Engineer: The target is a Mammaliicoccus N-acetylmuramoyl-L-alanine amidase domain-containing protein, possibly just one domain: MTSQNDYINYDMQKRTEPLLGVVIHNDASELNANEWREVLINAPEERYVQGIAHYYIDRNQQWQAIDTENIAWHTAHPIGNEQYIGYEVLESLSSTDEEFLLNEQETFRTIATDMIDYNLTPNRETVRLHLEFSETECPHRSLEIHTNWKTTVDGTPDEWIINEMKDYFIEQINQYMLN

The starting design is a 94-residue minibinder: RRRRPLTAADFIAFFNALAEFEKSLEENGIEDEDEADDLYDQFVRDFARAVVLEEDGDDDPDDVEAVLDDNDIFFRENKRNVRRAVRAFRAARQ

Backbone model:
Amino acid sequence: MTSQNDYINYDMQKRTEPLLGVVIHNDASELNANEWREVLINAPEERYVQGIAHYYIDRNQQWQAIDTENIAWHTAHPIGNEQYIGYEVLESLSSTDEEFLLNEQETFRTIATDMIDYNLTPNRETVRLHLEFSETECPHRSLEIHTNWKTTVDGTPDEWIINEMKDYFIEQINQYMLN
Amino acid sequence: RRRRPLTAADFIAFFNALAEFEKSLEENGIEDEDEADDLYDQFVRDFARAVVLEEDGDDDPDDVEAVLDDNDIFFRENKRNVRRAVRAFRAARQ
Repeated sequence: MTSQNDYINYDMQKRTEPLLGVVIHNDASELNANEWREVLINAPEERYVQGIAHYYIDRNQQWQAIDTENIAWHTAHPIGNEQYIGYEVLESLSSTDEEFLLNEQETFRTIATDMIDYNLTPNRETVRLHLEFSETECPHRSLEIHTNWKTTVDGTPDEWIINEMKDYFIEQINQYMLN
Repeated sequence: RRRRPLTAADFIAFFNALAEFEKSLEENGIEDEDEADDLYDQFVRDFARAVVLEEDGDDDPDDVEAVLDDNDIFFRENKRNVRRAVRAFRAARQ
């Protein structure tokens, strides 16, 4: 795994409320971290308003687009944007299940590091889904693989599905925090 | 059939075109979300056709449908963004 901190060329404001946790996203694309960097690094403000997370992570690379001390516009919701770090698990449309699972594992590793640095404990309040904040299918691929909920057919997940998804993420992140 | 992924260049082109599309909705006073959905669906189809034309030199309907199908979630997420934009335009006129 290679890491790159080449931030976007846009001054995202510094967070003024305390950090509460992390939001795990799926990117709904076939792009890897370097390709997302190409799309976003010199994009106009109008593109960032449409959605941008702190991290873009696949099994081979990660790109940190925004300093975790700054907000990112990743949830279409002021609380999610202000108080949560956003992580995109990449290639959610194109990767095989095996490849996507590896992309997730690298994401959990990065989340664990940040949660340690911010003295946060993984639980259902600190590890959240995009769809908890706004109308979206995100994280569609993670839901399909780990809960068998297919957002394109089954619609908005029930609360018990959301909690099942979050419990999987929490369990995985905890594995990396114990070591 | 062959998968038709959107490239990084396609994404840049899409978001540039989407910004112009949203501006046109505002300028034309589109406040009805169902109308905006229909206009967006046509916009996406036109975009997919342009992608196929650039890659292949023709716009075979099967290839256009492949782009639409293979990137369906991406296009649907952006449809939700357009709906939000229309709601904001409508609210600003109140």

How does it sit?

Analyst: None of these binders has been made or tested; structures and outcomes alike are computed. On binder helix 1, F11 nestles among the target's S29, L31, W36 and V39, while I12 meets target V39 and F15 target R47. The binder's R3 and P5 reach target E30. On helix 3, I73 rests against the target's L93, H140 and T152, and R76, E77, R80 and R84 engage the acidic target loop from E135 to E137.

Engineer: Would I73E/R84H strengthen the binder's grip?

Analyst: No, the predicted grip is far weaker, with no reliable placement. Glutamate puts charge against target L93, and histidine may not reach target A76 or the E135 backbone as arginine does. Either could be responsible.

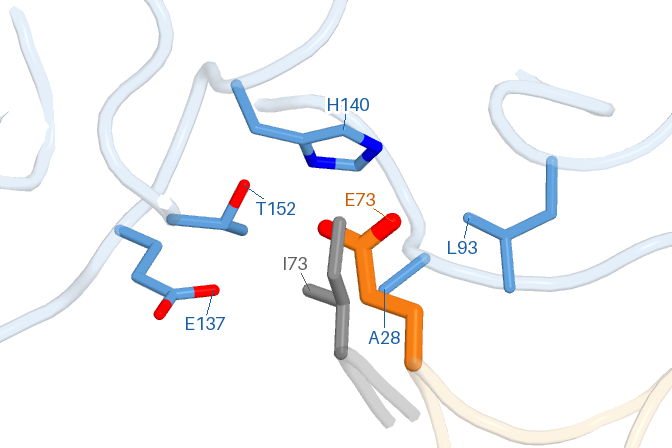
I73E, old side chain gray and new orange, with target A28, L93, E137, H140 and T152 in blue. Each close-up shows one of several predicted models, with close polar atoms joined by dashes; the text goes by what most predictions agree on, which may be fewer bonds.

Engineer: If built, would F74A beat the current lead?

Analyst: Probably not; they come out about even. Both side chains only graze target A28, and despite some contact shifts elsewhere, the ring appears dispensable. The starting design stays.

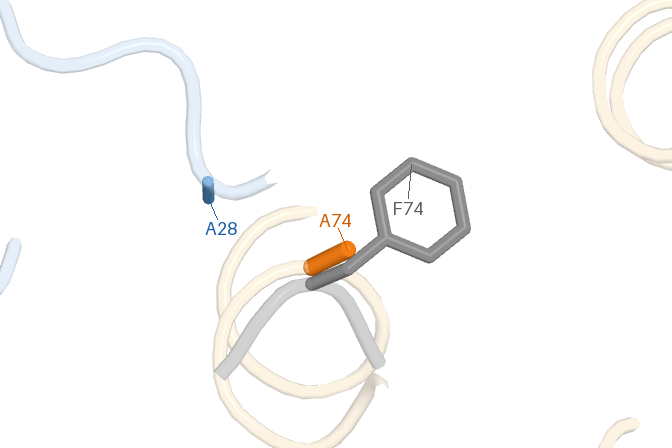
F74A beside target A28.

Engineer: How would F11R/E31L change engagement?

Analyst: Modelled engagement weakens greatly, and the binder's position becomes uncertain. Binder E31 has no steady contact, so suspicion falls on placing charged arginine among the target's nonpolar L31, W36 and V39.

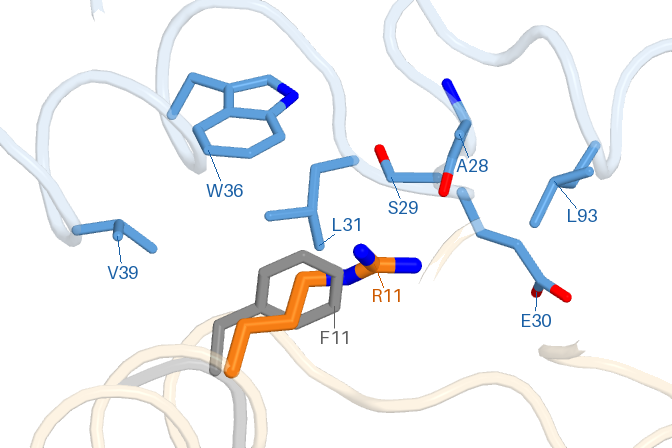
F11R overlaid on the earlier pose, near target L31, W36 and V39.

Engineer: With T7Y/I73L/F74M/R80Y, would binding get stronger?

Analyst: No, it is expected to weaken sharply, with no dependable docking. Binder T7 and F74 only skim the target, but tyrosine cannot keep R80's salt bridge to target E137, and leucine reshapes the side chain facing target L93. Their effects cannot be separated.

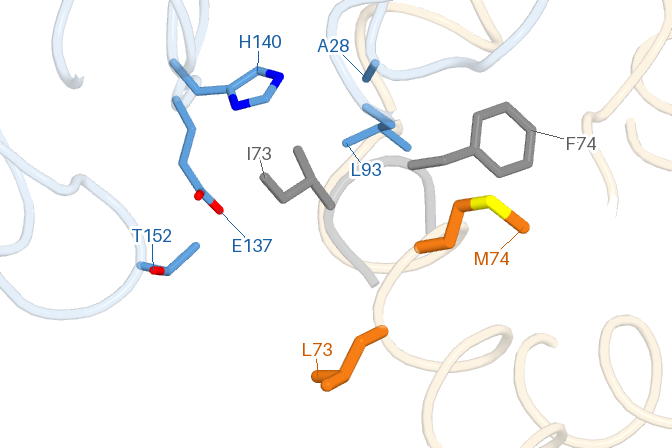
I73L/F74M overlaid on the earlier pose, near target A28, L93, H140 and T152.

Engineer: Does L18H/I73N bind more tightly than the current lead?

Analyst: No, far less tightly in the prediction, which cannot place it securely. Binder L18 merely brushes target Q50, so the likelier cost is trading nonpolar I73 for polar asparagine beside target L93.

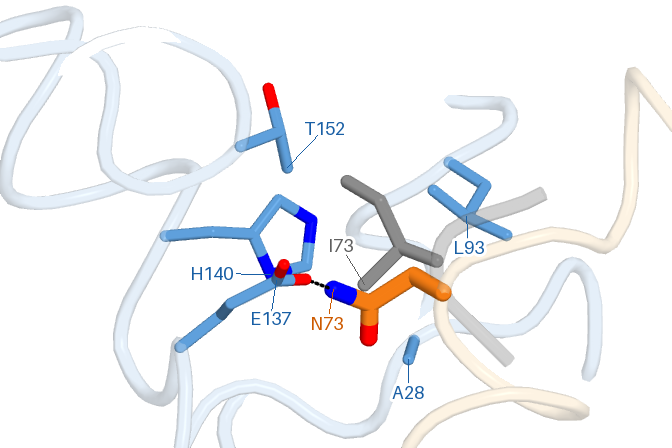
I73N among target L93, H140 and T152.

Engineer: Does F15W/E77R/R80S/R83P reduce the binder's hold?

Analyst: Yes, the computed hold drops steeply, leaving no trustworthy arrangement. The mutant enlarges the ring against target R47, replaces side chains bonding to target T136 and E137, and puts helix-breaking proline in helix 3. Any of these might contribute.

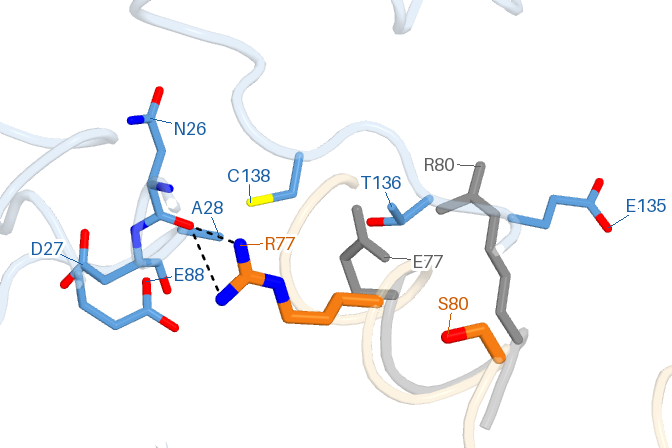
E77R/R80S near target E135, T136 and C138.

Engineer: Would E77W alone strengthen the grip?

Analyst: No, the predicted grip is much weaker and the binding position unresolved. Binder E77 hydrogen-bonds to target T136 and the E137 backbone. That polar fit apparently suits the site better than a bulky ring, despite the nearby negative charge.

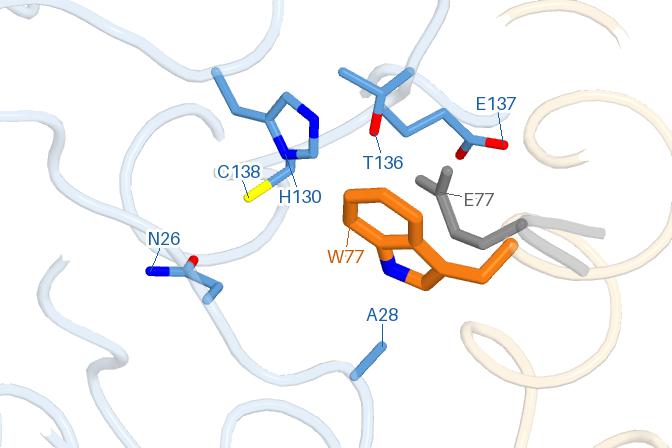
E77W overlaid on the earlier pose, near target T136, E137 and C138.

Engineer: Would an E31L/D38A mutant beat the current lead?

Analyst: Most likely, yes; it is predicted to bind better and becomes the current lead. Neither binder position, 31 in a loop or 38 in helix 2, steadily touches the target before or after, so contacts do not explain the gain. Shedding negative charge might help against an acidic target.

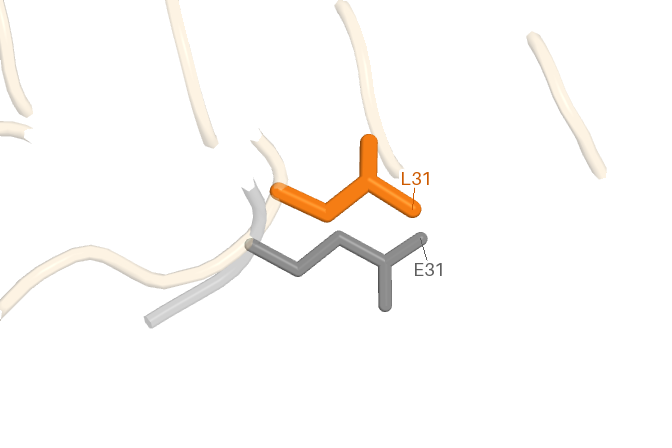
E31L, with no target residue close enough to draw.

Engineer: How would I12L change engagement?

Analyst: It weakens modelled engagement. Both isomers lean on target V39, but binder N81 loses a hydrogen bond to the target's Q50 backbone. The different branching may shift how the binder sits.

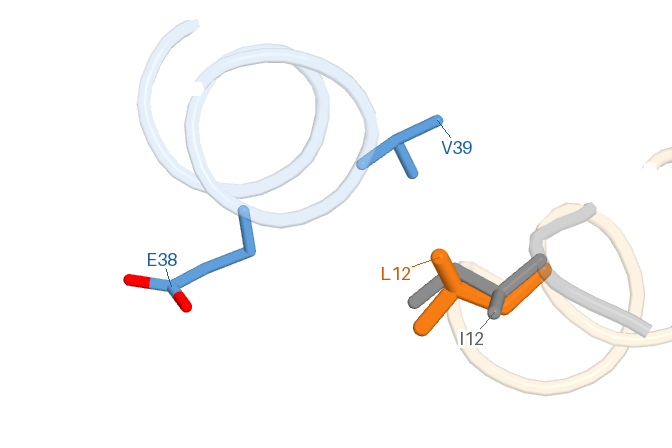
I12L beside target E38 and V39.

Engineer: If the binder carried P5A/L6M/D70W/D72N, would binding get stronger?

Analyst: No, it is expected to weaken. The new W70 lies against target E30 and hydrogen-bonds to it, but A5 hardly reaches that residue. Light contacts with target L31 and T152 fade, binder F11 leaves target W36, and N81's bond goes. These losses seem to outweigh the gain.

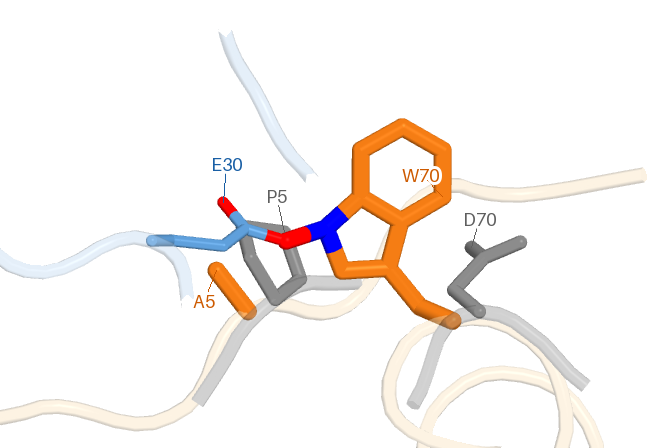
P5A/D70W around target E30.

Engineer: Does R76D/R80F bind more tightly than the current lead?

Analyst: No, predicted binding is far looser, with no convincing placement. Both arginines form salt bridges with target E137. Phenylalanine cannot, and aspartate probably repels it.

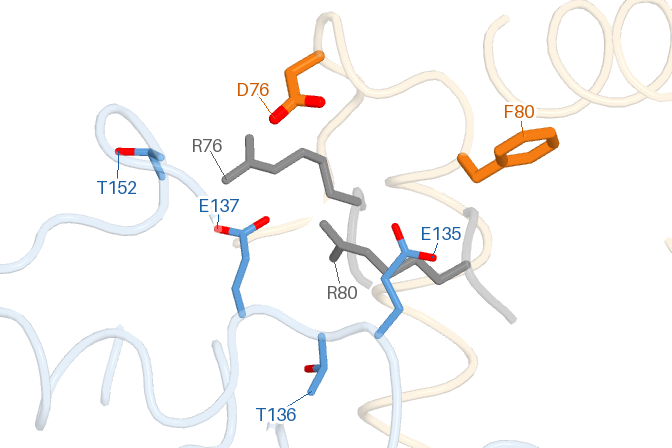
R76D/R80F overlaid on the earlier pose, near target E135, T136 and E137.

Engineer: Does P5R/F15Q reduce the hold?

Analyst: Yes, the computed hold is greatly reduced, although R5 adds a salt bridge to target E30. Q15 still meets target R47 but loses the contact F15 makes with target V39 in the current lead, and binder N81's bond disappears. Losing the nonpolar ring is a plausible cause.

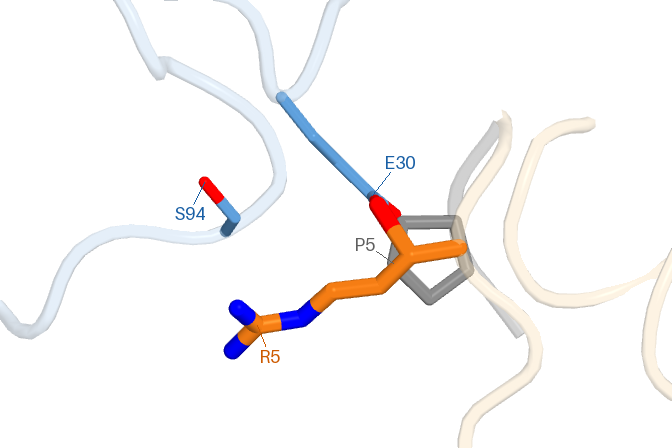
P5R near target E30 and S94.

Engineer: Would A8P/F11L/R80S/R83G strengthen the grip?

Analyst: No, the modelled grip is far weaker. P8 settles against target L31 and E35, but L11 loses target S29 and V39, and S80 gives up the bridge to target E137. G83 no longer grazes target E135 and may loosen its helix. No single culprit is isolated.

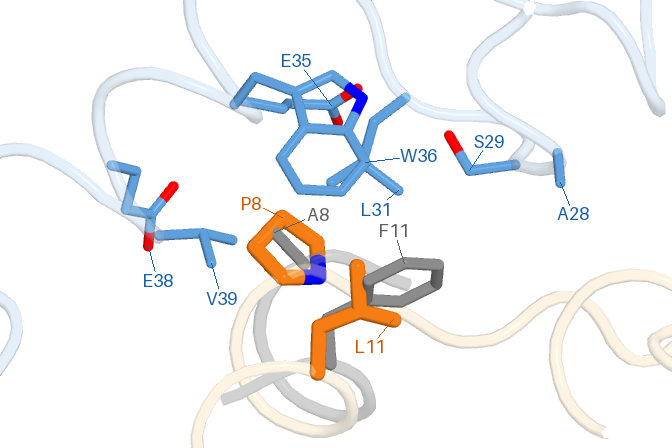
A8P/F11L near target L31, E35, W36 and V39.

Engineer: If built, would P5K/R76T beat the current lead?

Analyst: Probably not; it is predicted to fall far short. K5 touches target E30 without forming a salt bridge, while short, neutral T76 scarcely reaches target E137. That lost bridge may be the main cost.

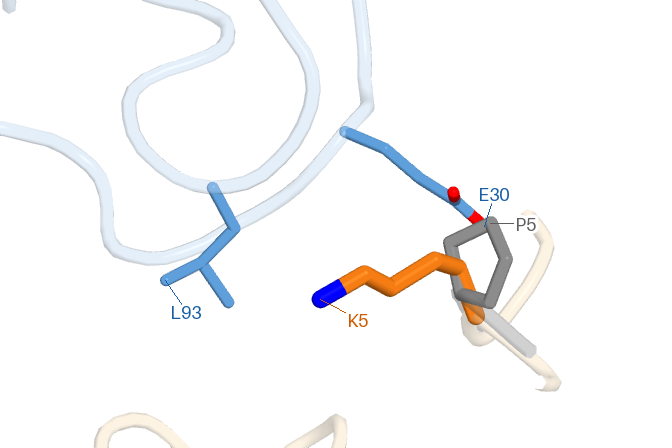
P5K near target E30 and L93.

Engineer: How would P5F change engagement?

Analyst: It strengthens predicted engagement and is carried forward. Phenylalanine keeps proline's contact with target E30 and extends to target L93 and S94. The larger ring seems to cover surface that proline cannot reach.

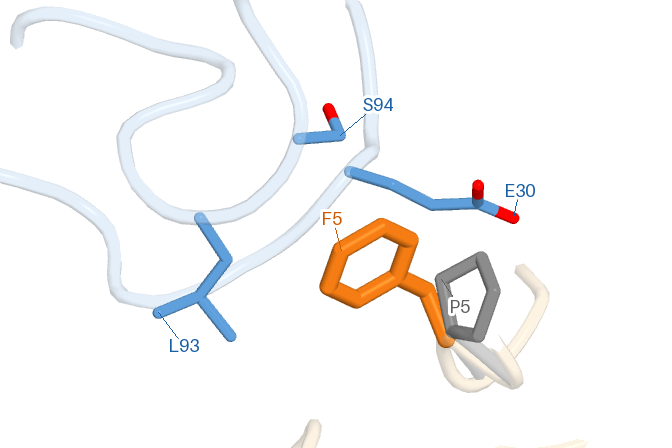
P5F with target E30, L93 and S94.

Engineer: With I12M/F15E/L18I/E22R, would binding get stronger?

Analyst: No, computed binding weakens greatly. M12 keeps target V39, I18 slips off target Q50, and E15 gains a salt bridge to target R47. However, R22 touches Q50 without E22's hydrogen bond, and binder N81's bond is lost too. Again, a new salt bridge does not rescue a mutant lacking F15.

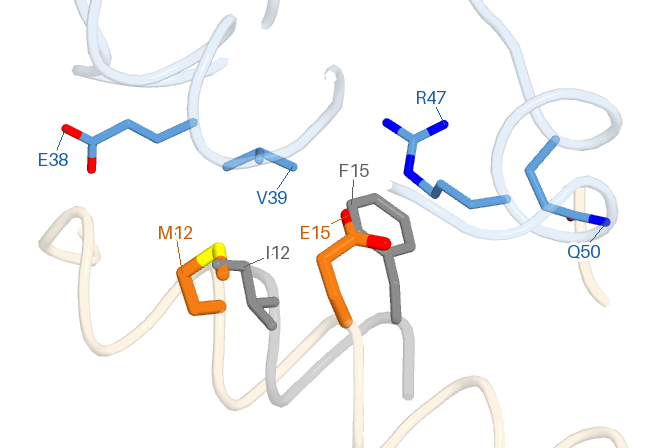
I12M/F15E near target E38, V39, R47 and Q50.

Engineer: Does A9E/F11V/D62E/A85Y bind more tightly than the current lead?

Analyst: Yes, more tightly by prediction, so all four changes are kept. V11 retains target L31 and V39 while giving up S29 and W36. Binder A8 now presses against target L31 and E35, and F15 against target V39, perhaps because smaller, still nonpolar valine lets helix 1 settle closer. The other three positions make no steady contact, but could contribute indirectly.

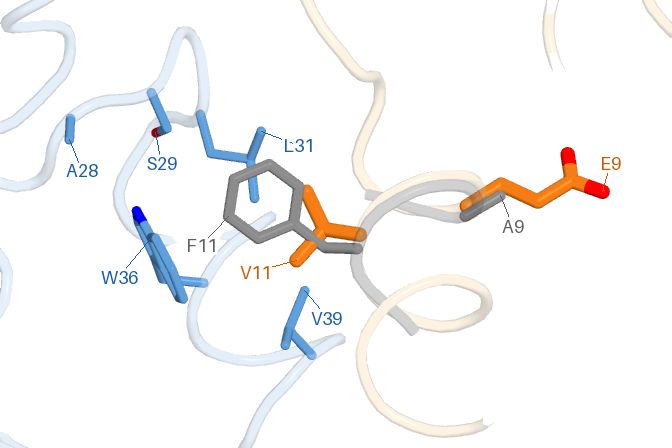
A9E/F11V with target S29, L31, W36 and V39.

Engineer: Does E77W reduce the hold in this background?

Analyst: Yes, the predicted hold is reduced. This time the ring finds a place against target N26, A28, E137, C138 and H140, hydrogen-bonding to E137. But the bond to target T136 goes, binder I73 leaves target L93, and R80 loses packing against the acidic loop. Tryptophan seems to fit at its neighbours' expense.

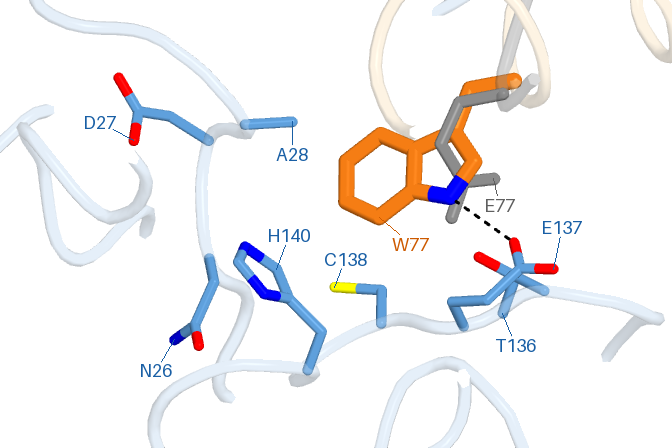
E77W among target N26, A28, T136, E137, C138 and H140.

Engineer: Which design is best overall?

Analyst: The one carrying P5F/A9E/F11V/E31L/D38A/D62E/A85Y, with a confidently modelled interface and far better predicted binding than the start: RRRRFLTAEDVIAFFNALAEFEKSLEENGILDEDEADALYDQFVRDFARAVVLEEDGDDDPEDVEAVLDDNDIFFRENKRNVRRYVRAFRAARQ

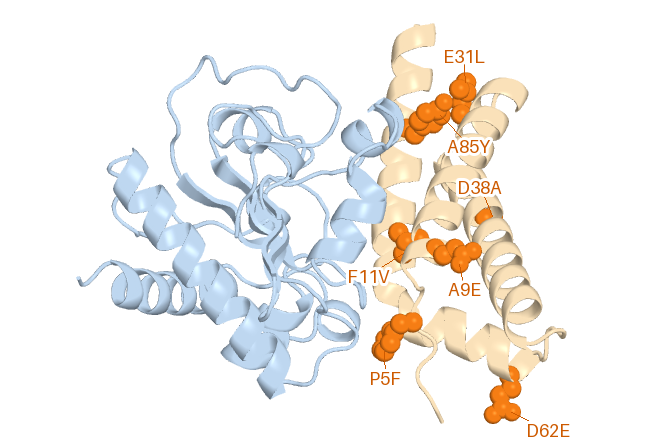
The final complex, target pale blue and binder pale orange, with changed side chains as orange spheres.

Engineer: What does this target want from a binder?

Analyst: The predictions favor nonpolar side chains at the main packing sites: phenylalanine at binder position 5 against target E30, L93 and S94, valine at 11 and isoleucine at 12 around target V39, phenylalanine at 15 against target V39 and R47, and isoleucine at 73 by target L93, H140 and T152. Along the target's E135 to E137 loop, they favor arginines at binder positions 76, 80 and 83 for salt bridges and glutamate at 77 for hydrogen bonds. Binder E22 and N81 add hydrogen bonds to target Q50.

Single changes argue against leucine at 12 and tryptophan at 77. Combined changes suggest, less certainly, avoiding polar or charged side chains at 11, 15 and 73, and keeping the arginines that face target E137.